The target is a carrier domain-containing protein from the Bacillus cereus group.

Target sequence: MKQNILAVMERLLTKQDFQNLCENYDALKEVKVFKLGIDSIRVMKLVLEVTKEFNITIDFTTLDLKNFETIQKIEAYIEGSNNK

Starting minibinder sequence: SKKERELSEGEAEFERLLEAFASDDKVIQIRARMEFLKRLLEEFPETVEDVLKALGLPPGMSKESLMEYIEEDYEERIAKAKEENN

This is the structural model for those sequences.
């Protein structure tokens, strides 16, 4: 889980922001992704990168963006998708 | 608390998007989702193949063709939603 999340975030964050995330993961996974360096446009790309990394299907007609607000919520969303 | 904890303009925009995606008004909701996809493709044209896969469309469409498909499909959905609101 954590290593795959870091792979996604590495593709979205600057090197400085990514290093900070790696060093403080447990504290920063509860922080809104905007505070981590993900702006509103990159949130859109974040959704796509998560679906690719974890091989999950997403329906844009029902997508709930609250699931992508923090890393912790993304982790919970992925776990919910894997319970099939 | 004061200016020490200001919400960034980008975060405020994202919060408005969250509210639109959850709106009880289907026209607002569907339009927000259409605009989300259009902005994604304009800002990150390299995502075209990922978006095609997510929508269940064949690979190889141009960004322009994909944006036309999305707009046509979602505008039809909006029109149906307006009829239901009446």
């Amino acid at each position: 889980m954590k290593q795959n999340i870091l792979a996604v975030m590495e593709r979205l964050l600057t090197k400085q922001d990514f290093q900070n995330l790696c060093e403080n993961y447990d504290a920063l996974k509860e922080v809104k992704v905007f505070k981590l360096g993900i702006d509103s446009i990159r949130v859109m790309k974040l959704v796509l990168e998560v679906t690719k990394e974890f091989n999950i299907t997403i329906d844009f007609t029902t997508l709930d963006l609250k699931n992508f607000e923090t890393i912790q919520k993304i982790e919970a969303y992925i776990e919910g998708s894997n319970n099939k | 608390s004061k200016k020490e904890r200001e919400l960034s303009e980008g975060e405020a925009e994202f919060e408005r998007l969250l509210e639109a995606f959850a709106s009880d008004d289907k026209v607002i909701q569907i339009r927000a989702r259409m605009e989300f996809l259009k902005r994604l493709l304009e800002e990150f044209p390299e995502t075209v193949e990922d978006v095609l896969k997510a929508l269940g469309l064949p690979p190889g469409m141009s960004k322009e063709s994909l944006m036309e498909y999305i707009e046509e499909d979602y505008e039809e959905r909006i029109a149906k939603a307006k009829e239901e609101n009446n």

All structures and changes in binding described here are computed predictions, not laboratory measurements.

Problem: What happens when the binder takes L37H and E43P together in helix 2?

Solution: The variant is predicted to bind more weakly and is dropped. Position 37 still meets target F60, and position 43 target I41. A polar histidine may suit the aromatic ring poorly, or proline may disturb the helix, but their effects cannot be separated.

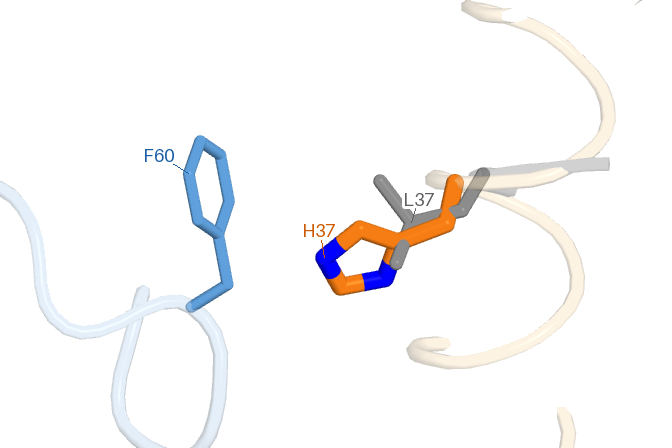
L37H is shown beside target F60, with the old side chain gray, the new one orange and the target blue. These views use one predicted model apiece and draw its polar contacts as dashes; some don't hold up in repeat predictions, and the text doesn't count them.

Problem: What does G56R do in the loop after binder helix 3?

Solution: Predicted binding is about the same, so the parent sequence stays. Neither glycine nor the much longer arginine makes a lasting contact with the target.

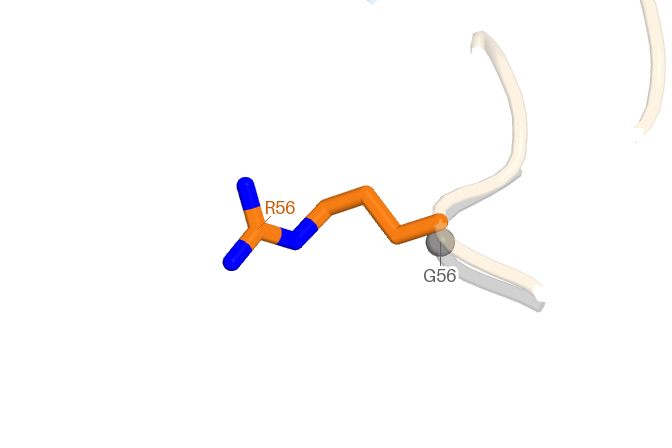
G56R is shown with no target residue near enough to draw.

Problem: Does shortening an acidic side chain in binder helix 1, with E11D, matter?

Solution: The modelled interface holds level, and E11 is retained. Aspartate keeps the contact with target F34 but loses the salt bridge to target K32, suggesting that this bridge contributes little.

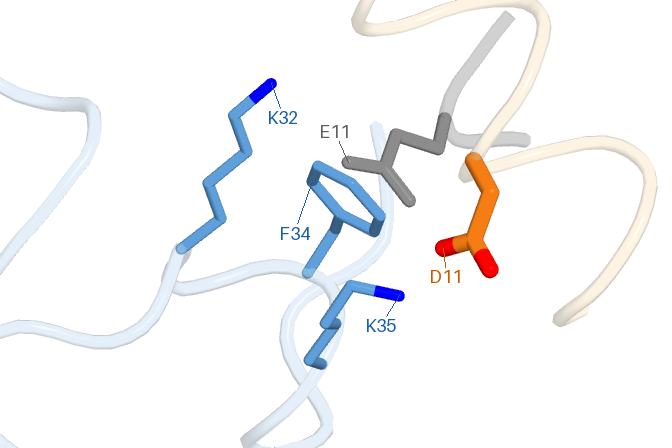
E11D is shown with target K32, F34 and K35.

Problem: How does F44Q fare in the loop after binder helix 2?

Solution: The modelled interface deteriorates, so F44 stays. Its ring lies against target I41, R42 and K45, whereas glutamine only grazes I41 and K45. A broad ring probably covers isoleucine and the hydrocarbon stems of basic residues better than a polar amide does.

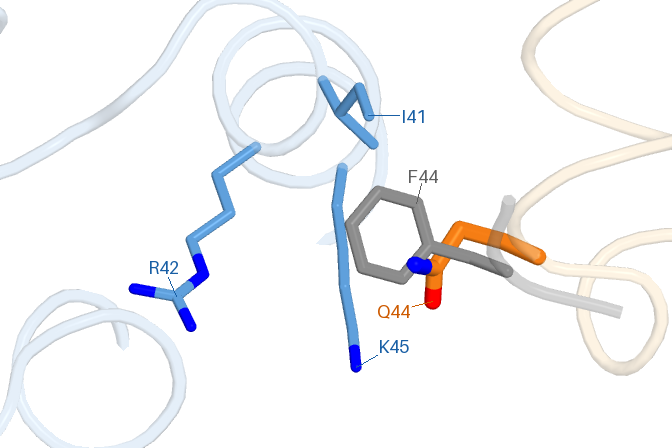
F44Q is shown with target I41, R42 and K45.

Problem: What follows from enlarging a side chain in binder helix 3 with A54I?

Solution: This variant is predicted to bind more tightly and becomes the parent sequence. Alanine touches target F60, while isoleucine reaches target L48 and I58, plausibly filling hydrophobic space. Elsewhere, binder F21 trades target L63 for F60, binder R33 gains packing against that same ring, and binder F44 loses target R42.

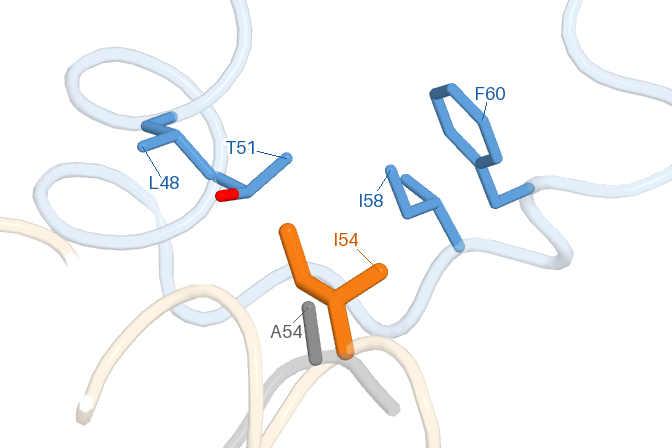
A54I is shown with target L48, T51, I58 and F60.

Problem: What if an acid in binder helix 2 becomes aromatic, through E43F?

Solution: Predicted binding hardly changes, and the mutation is not adopted. Both side chains rest against target I41, and the ring finds no additional partner.

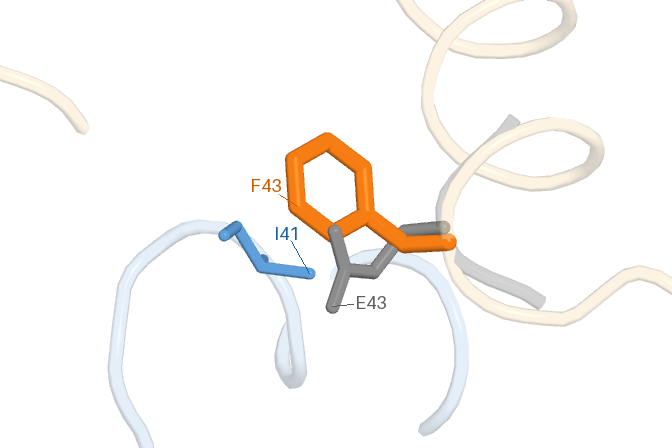
E43F is shown beside target I41.

Problem: How does the binder respond to F36M in helix 2?

Solution: The modelled interface is about as good as before, so the parent sequence stands. Methionine keeps target M44 and gives up target F60 and L65 for I41. New contacts elsewhere, including binder L55 with target F60, may compensate.

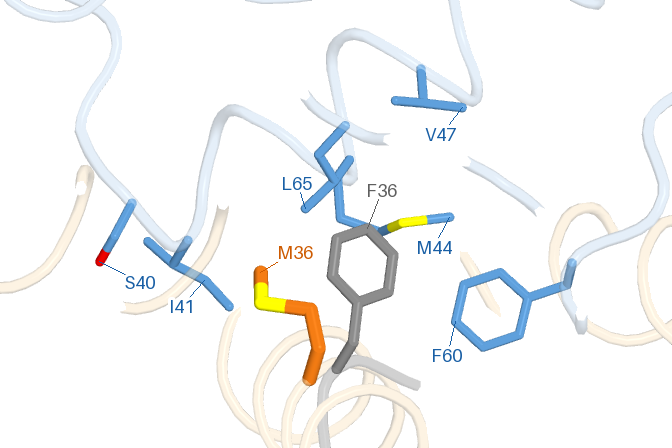
F36M is shown with target S40, I41, M44, V47, F60 and L65.

Problem: What comes of pairing R33K in binder helix 2 with F44N in the following loop?

Solution: Weaker binding is predicted, and neither is kept. Lysine loses arginine's hydrogen bond to the target L63 backbone and its packing against target T61 and T62. Asparagine only brushes target I41 and K45, where the ring sat snugly. Either loss could be responsible, despite contacts gained elsewhere.

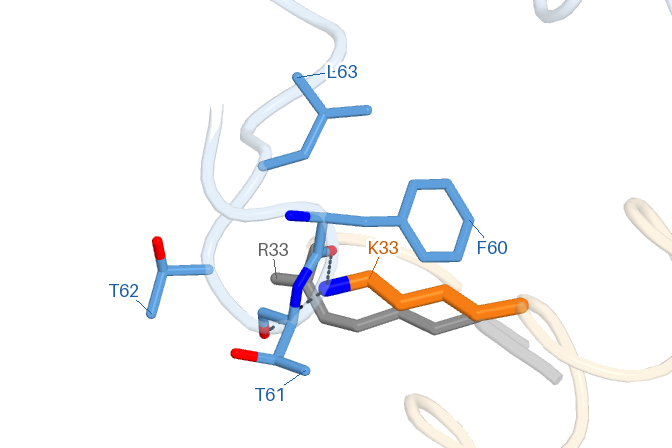
R33K is shown with target F60, T61, T62 and L63.

Problem: And what about E15Q in binder helix 1, combined with F44Y?

Solution: The prediction is essentially unchanged, as is the parent sequence. Tyrosine preserves the contacts with target I41 and K45, consistent with a preference for a ring here. Glutamine gives up a salt bridge to target K32 but also removes a like charge near target E69, and these effects may cancel.

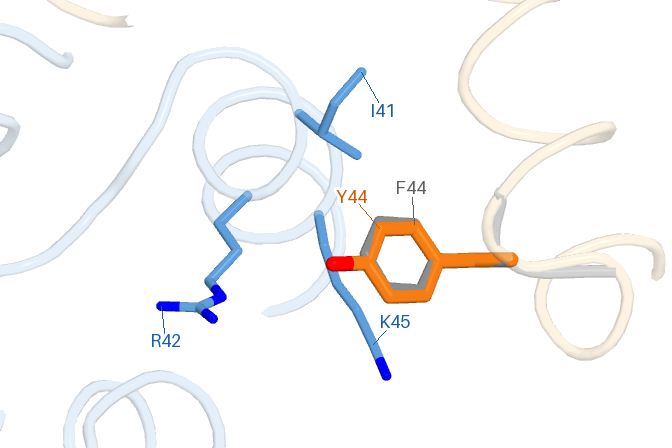
F44Y is shown with target I41, R42 and K45.

Problem: What do G10E and F21L do together in binder helix 1?

Solution: The modelled interface deteriorates, and both are discarded. Position 10 only skims the target with either residue. Leucine at 21 keeps target L65 but no longer reaches target F60. Binder I54 also loses target I58, and binder E11 its salt bridge to target K35. Thinner hydrophobic packing is a plausible cause, though neither mutation is isolated.

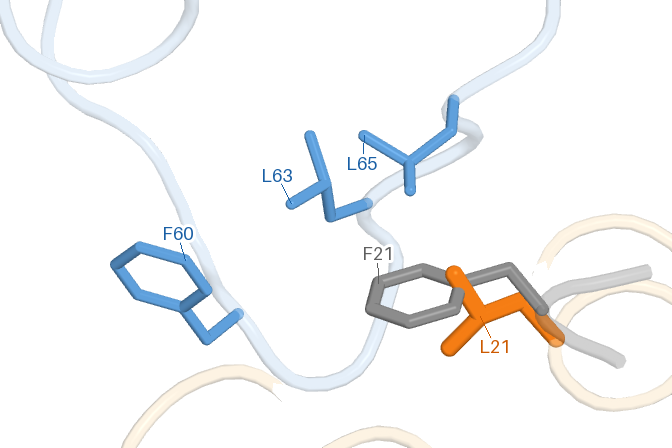
F21L is shown with target F60, L63 and L65.

Problem: What happens when the binder receives E43F and G56R at once?

Solution: The variant is predicted to bind more tightly, and both mutations enter the parent sequence alongside A54I. Binder F43 meets target I41 as glutamate did, while binder R56 now lightly touches target T57 and I58. Neither helped alone, although G56R was tried before A54I was present. These small contact changes do not explain the gain.

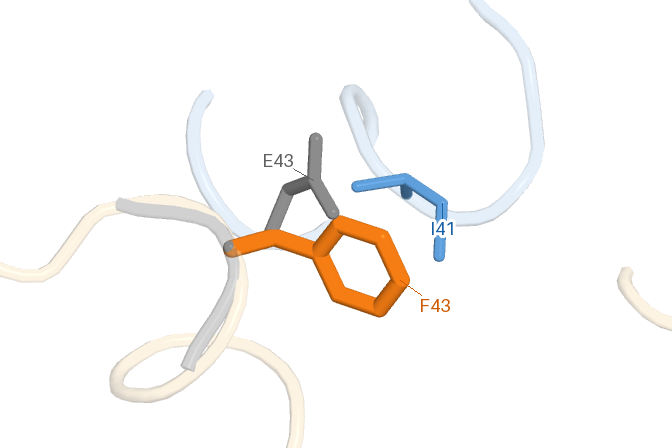
E43F is shown next to target I41.

Problem: What does F21M do in binder helix 1?

Solution: The variant is predicted to bind more weakly and is dropped. Methionine keeps target L65 but trades target F60 for L63. Despite some gains elsewhere, binder R33 loses its hydrogen bond to the target F60 backbone. As with F21L, losing the ring's contact with F60 may be the cost.

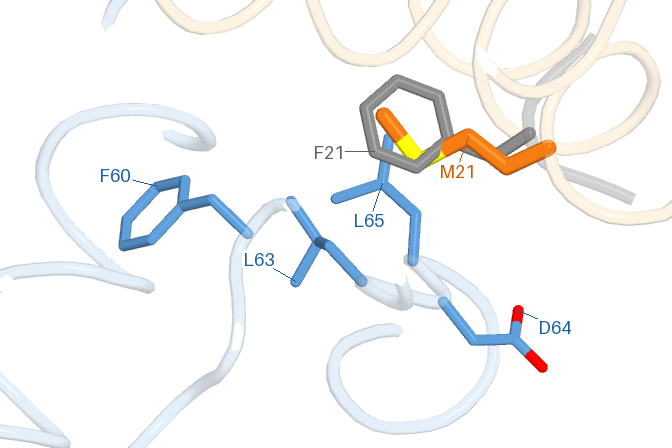
F21M is shown with target F60, L63, D64 and L65.

Problem: How does the binder respond to a different hydrophobic residue in helix 2, with F43I?

Solution: Predicted binding weakens, so F43 remains. Both residues contact target I41, leaving the cause unclear. Isoleucine branches close to the backbone and may fit this helical position less comfortably than phenylalanine or glutamate.

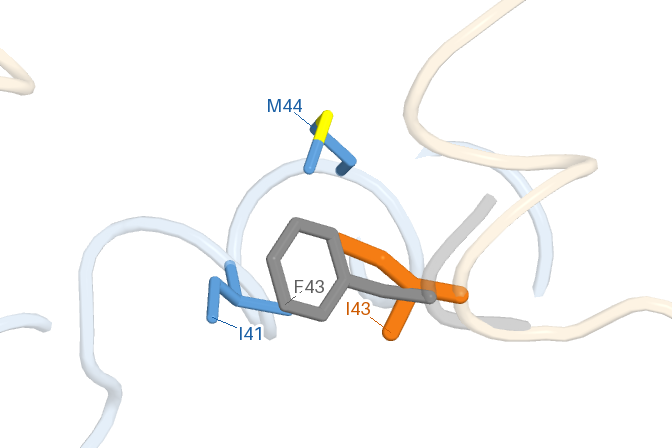
F43I is shown with target I41 and M44.

Problem: What is the effect of T47W in binder helix 3?

Solution: The modelled interface deteriorates sharply, and T47 is kept. Threonine touches target L48, and tryptophan adds target K45 and E49. However, binder E46 loses its salt bridge to target K45, and binder D50 its contact with target L48. The bulky ring seems to crowd out its neighbours.

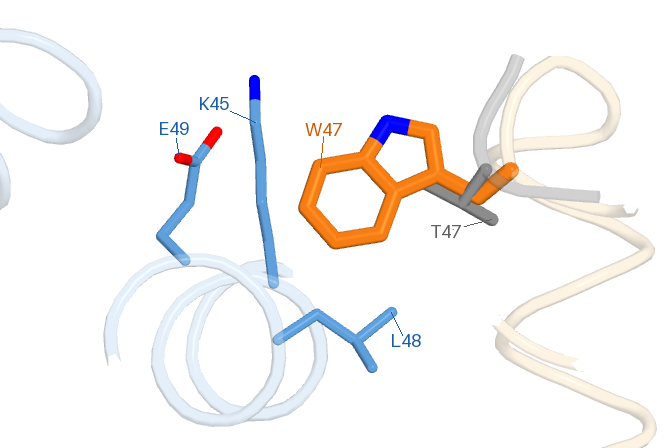
T47W is shown with target K45, L48 and E49.

Problem: What does R33K do to the binder on its own?

Solution: It is predicted to bind more weakly, so the parent sequence stands. Arginine hydrogen-bonds to the backbone of target F60, T61 and L63, while lysine keeps only the bond to T61. Since the charge is the same, arginine's broad array of hydrogen-bond donors is probably what suits this target loop.

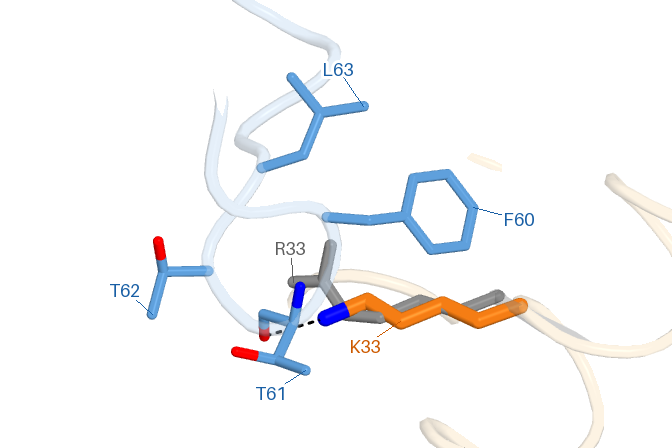
R33K is shown beside target F60, T61, T62 and L63.

Problem: How does a ring fare at the same position, with R33F?

Solution: Far weaker binding is predicted, and R33 again stays. Phenylalanine touches target F60, but its side chain cannot make the backbone hydrogen bonds. Binder F21 also loses target F60 and binder I54 loses target L48, suggesting that arginine helps seat the surrounding interface.

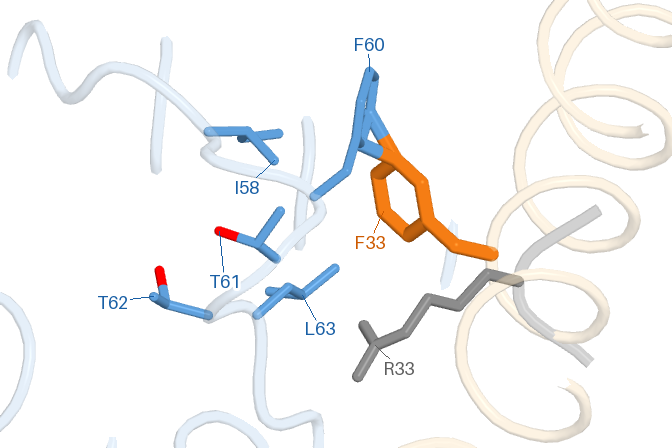
R33F is shown with target I58, F60, T61, T62 and L63.

Problem: What results from shrinking a side chain in binder helix 2 with F36V?

Solution: The modelled interface improves, and F36V joins the parent sequence. Phenylalanine touches target M44, V47, F60 and L65, while valine keeps only M44. Binder E13 and R39 also lose target S40 and M44, respectively. In exchange, binder F21 gains target L63, and binder L55 and Y74 reach target F60. The smaller residue may let these neighbours settle closer.

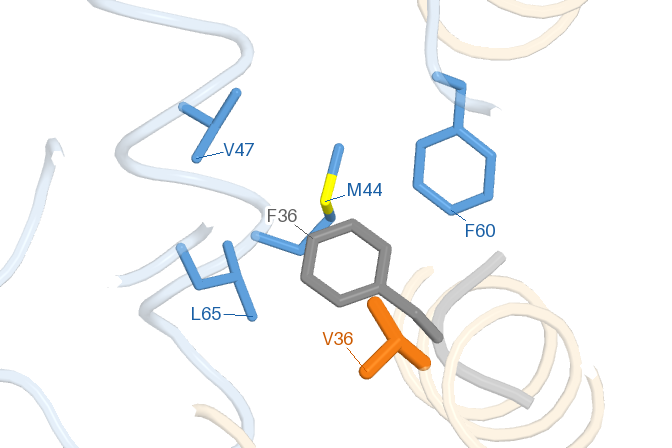
F36V is shown with target M44, V47, F60 and L65.

The best design carries F36V, E43F, A54I and G56R. It is predicted to bind far more tightly than the start, and its interface is modelled with confidence.

Final sequence: SKKERELSEGEAEFERLLEAFASDDKVIQIRARMEVLKRLLEFFPETVEDVLKILRLPPGMSKESLMEYIEEDYEERIAKAKEENN

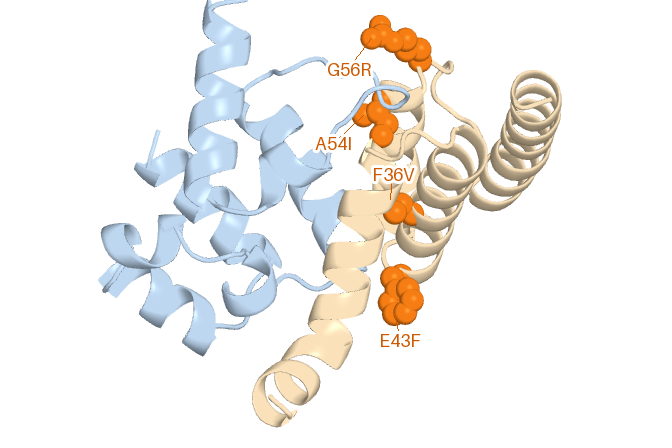
The final complex is shown with the target pale blue, the binder pale orange and the mutated side chains as orange spheres.

Overall, the predictions favor an arginine at binder position 33, hydrogen-bonded to the target backbone at F60, T61 and L63. Around target F60 they favor hydrophobic packing from the binder: phenylalanine at 21 and isoleucine at 54, supported by L37, L55 and Y74, with a compact valine at 36 against target M44. Aromatic rings at binder 43 and 44 suit the target patch of I41, R42 and K45, although the gain with F43 appears only together with R56, which in the final design hydrogen-bonds to the target I58 backbone. Binder F14, L17 and L18 cover the region of target F34 and L65, but are untested. The predictions argue against replacing binder R33 or F21, and against polar amides at 44, isoleucine at 43 and a bulky tryptophan at 47.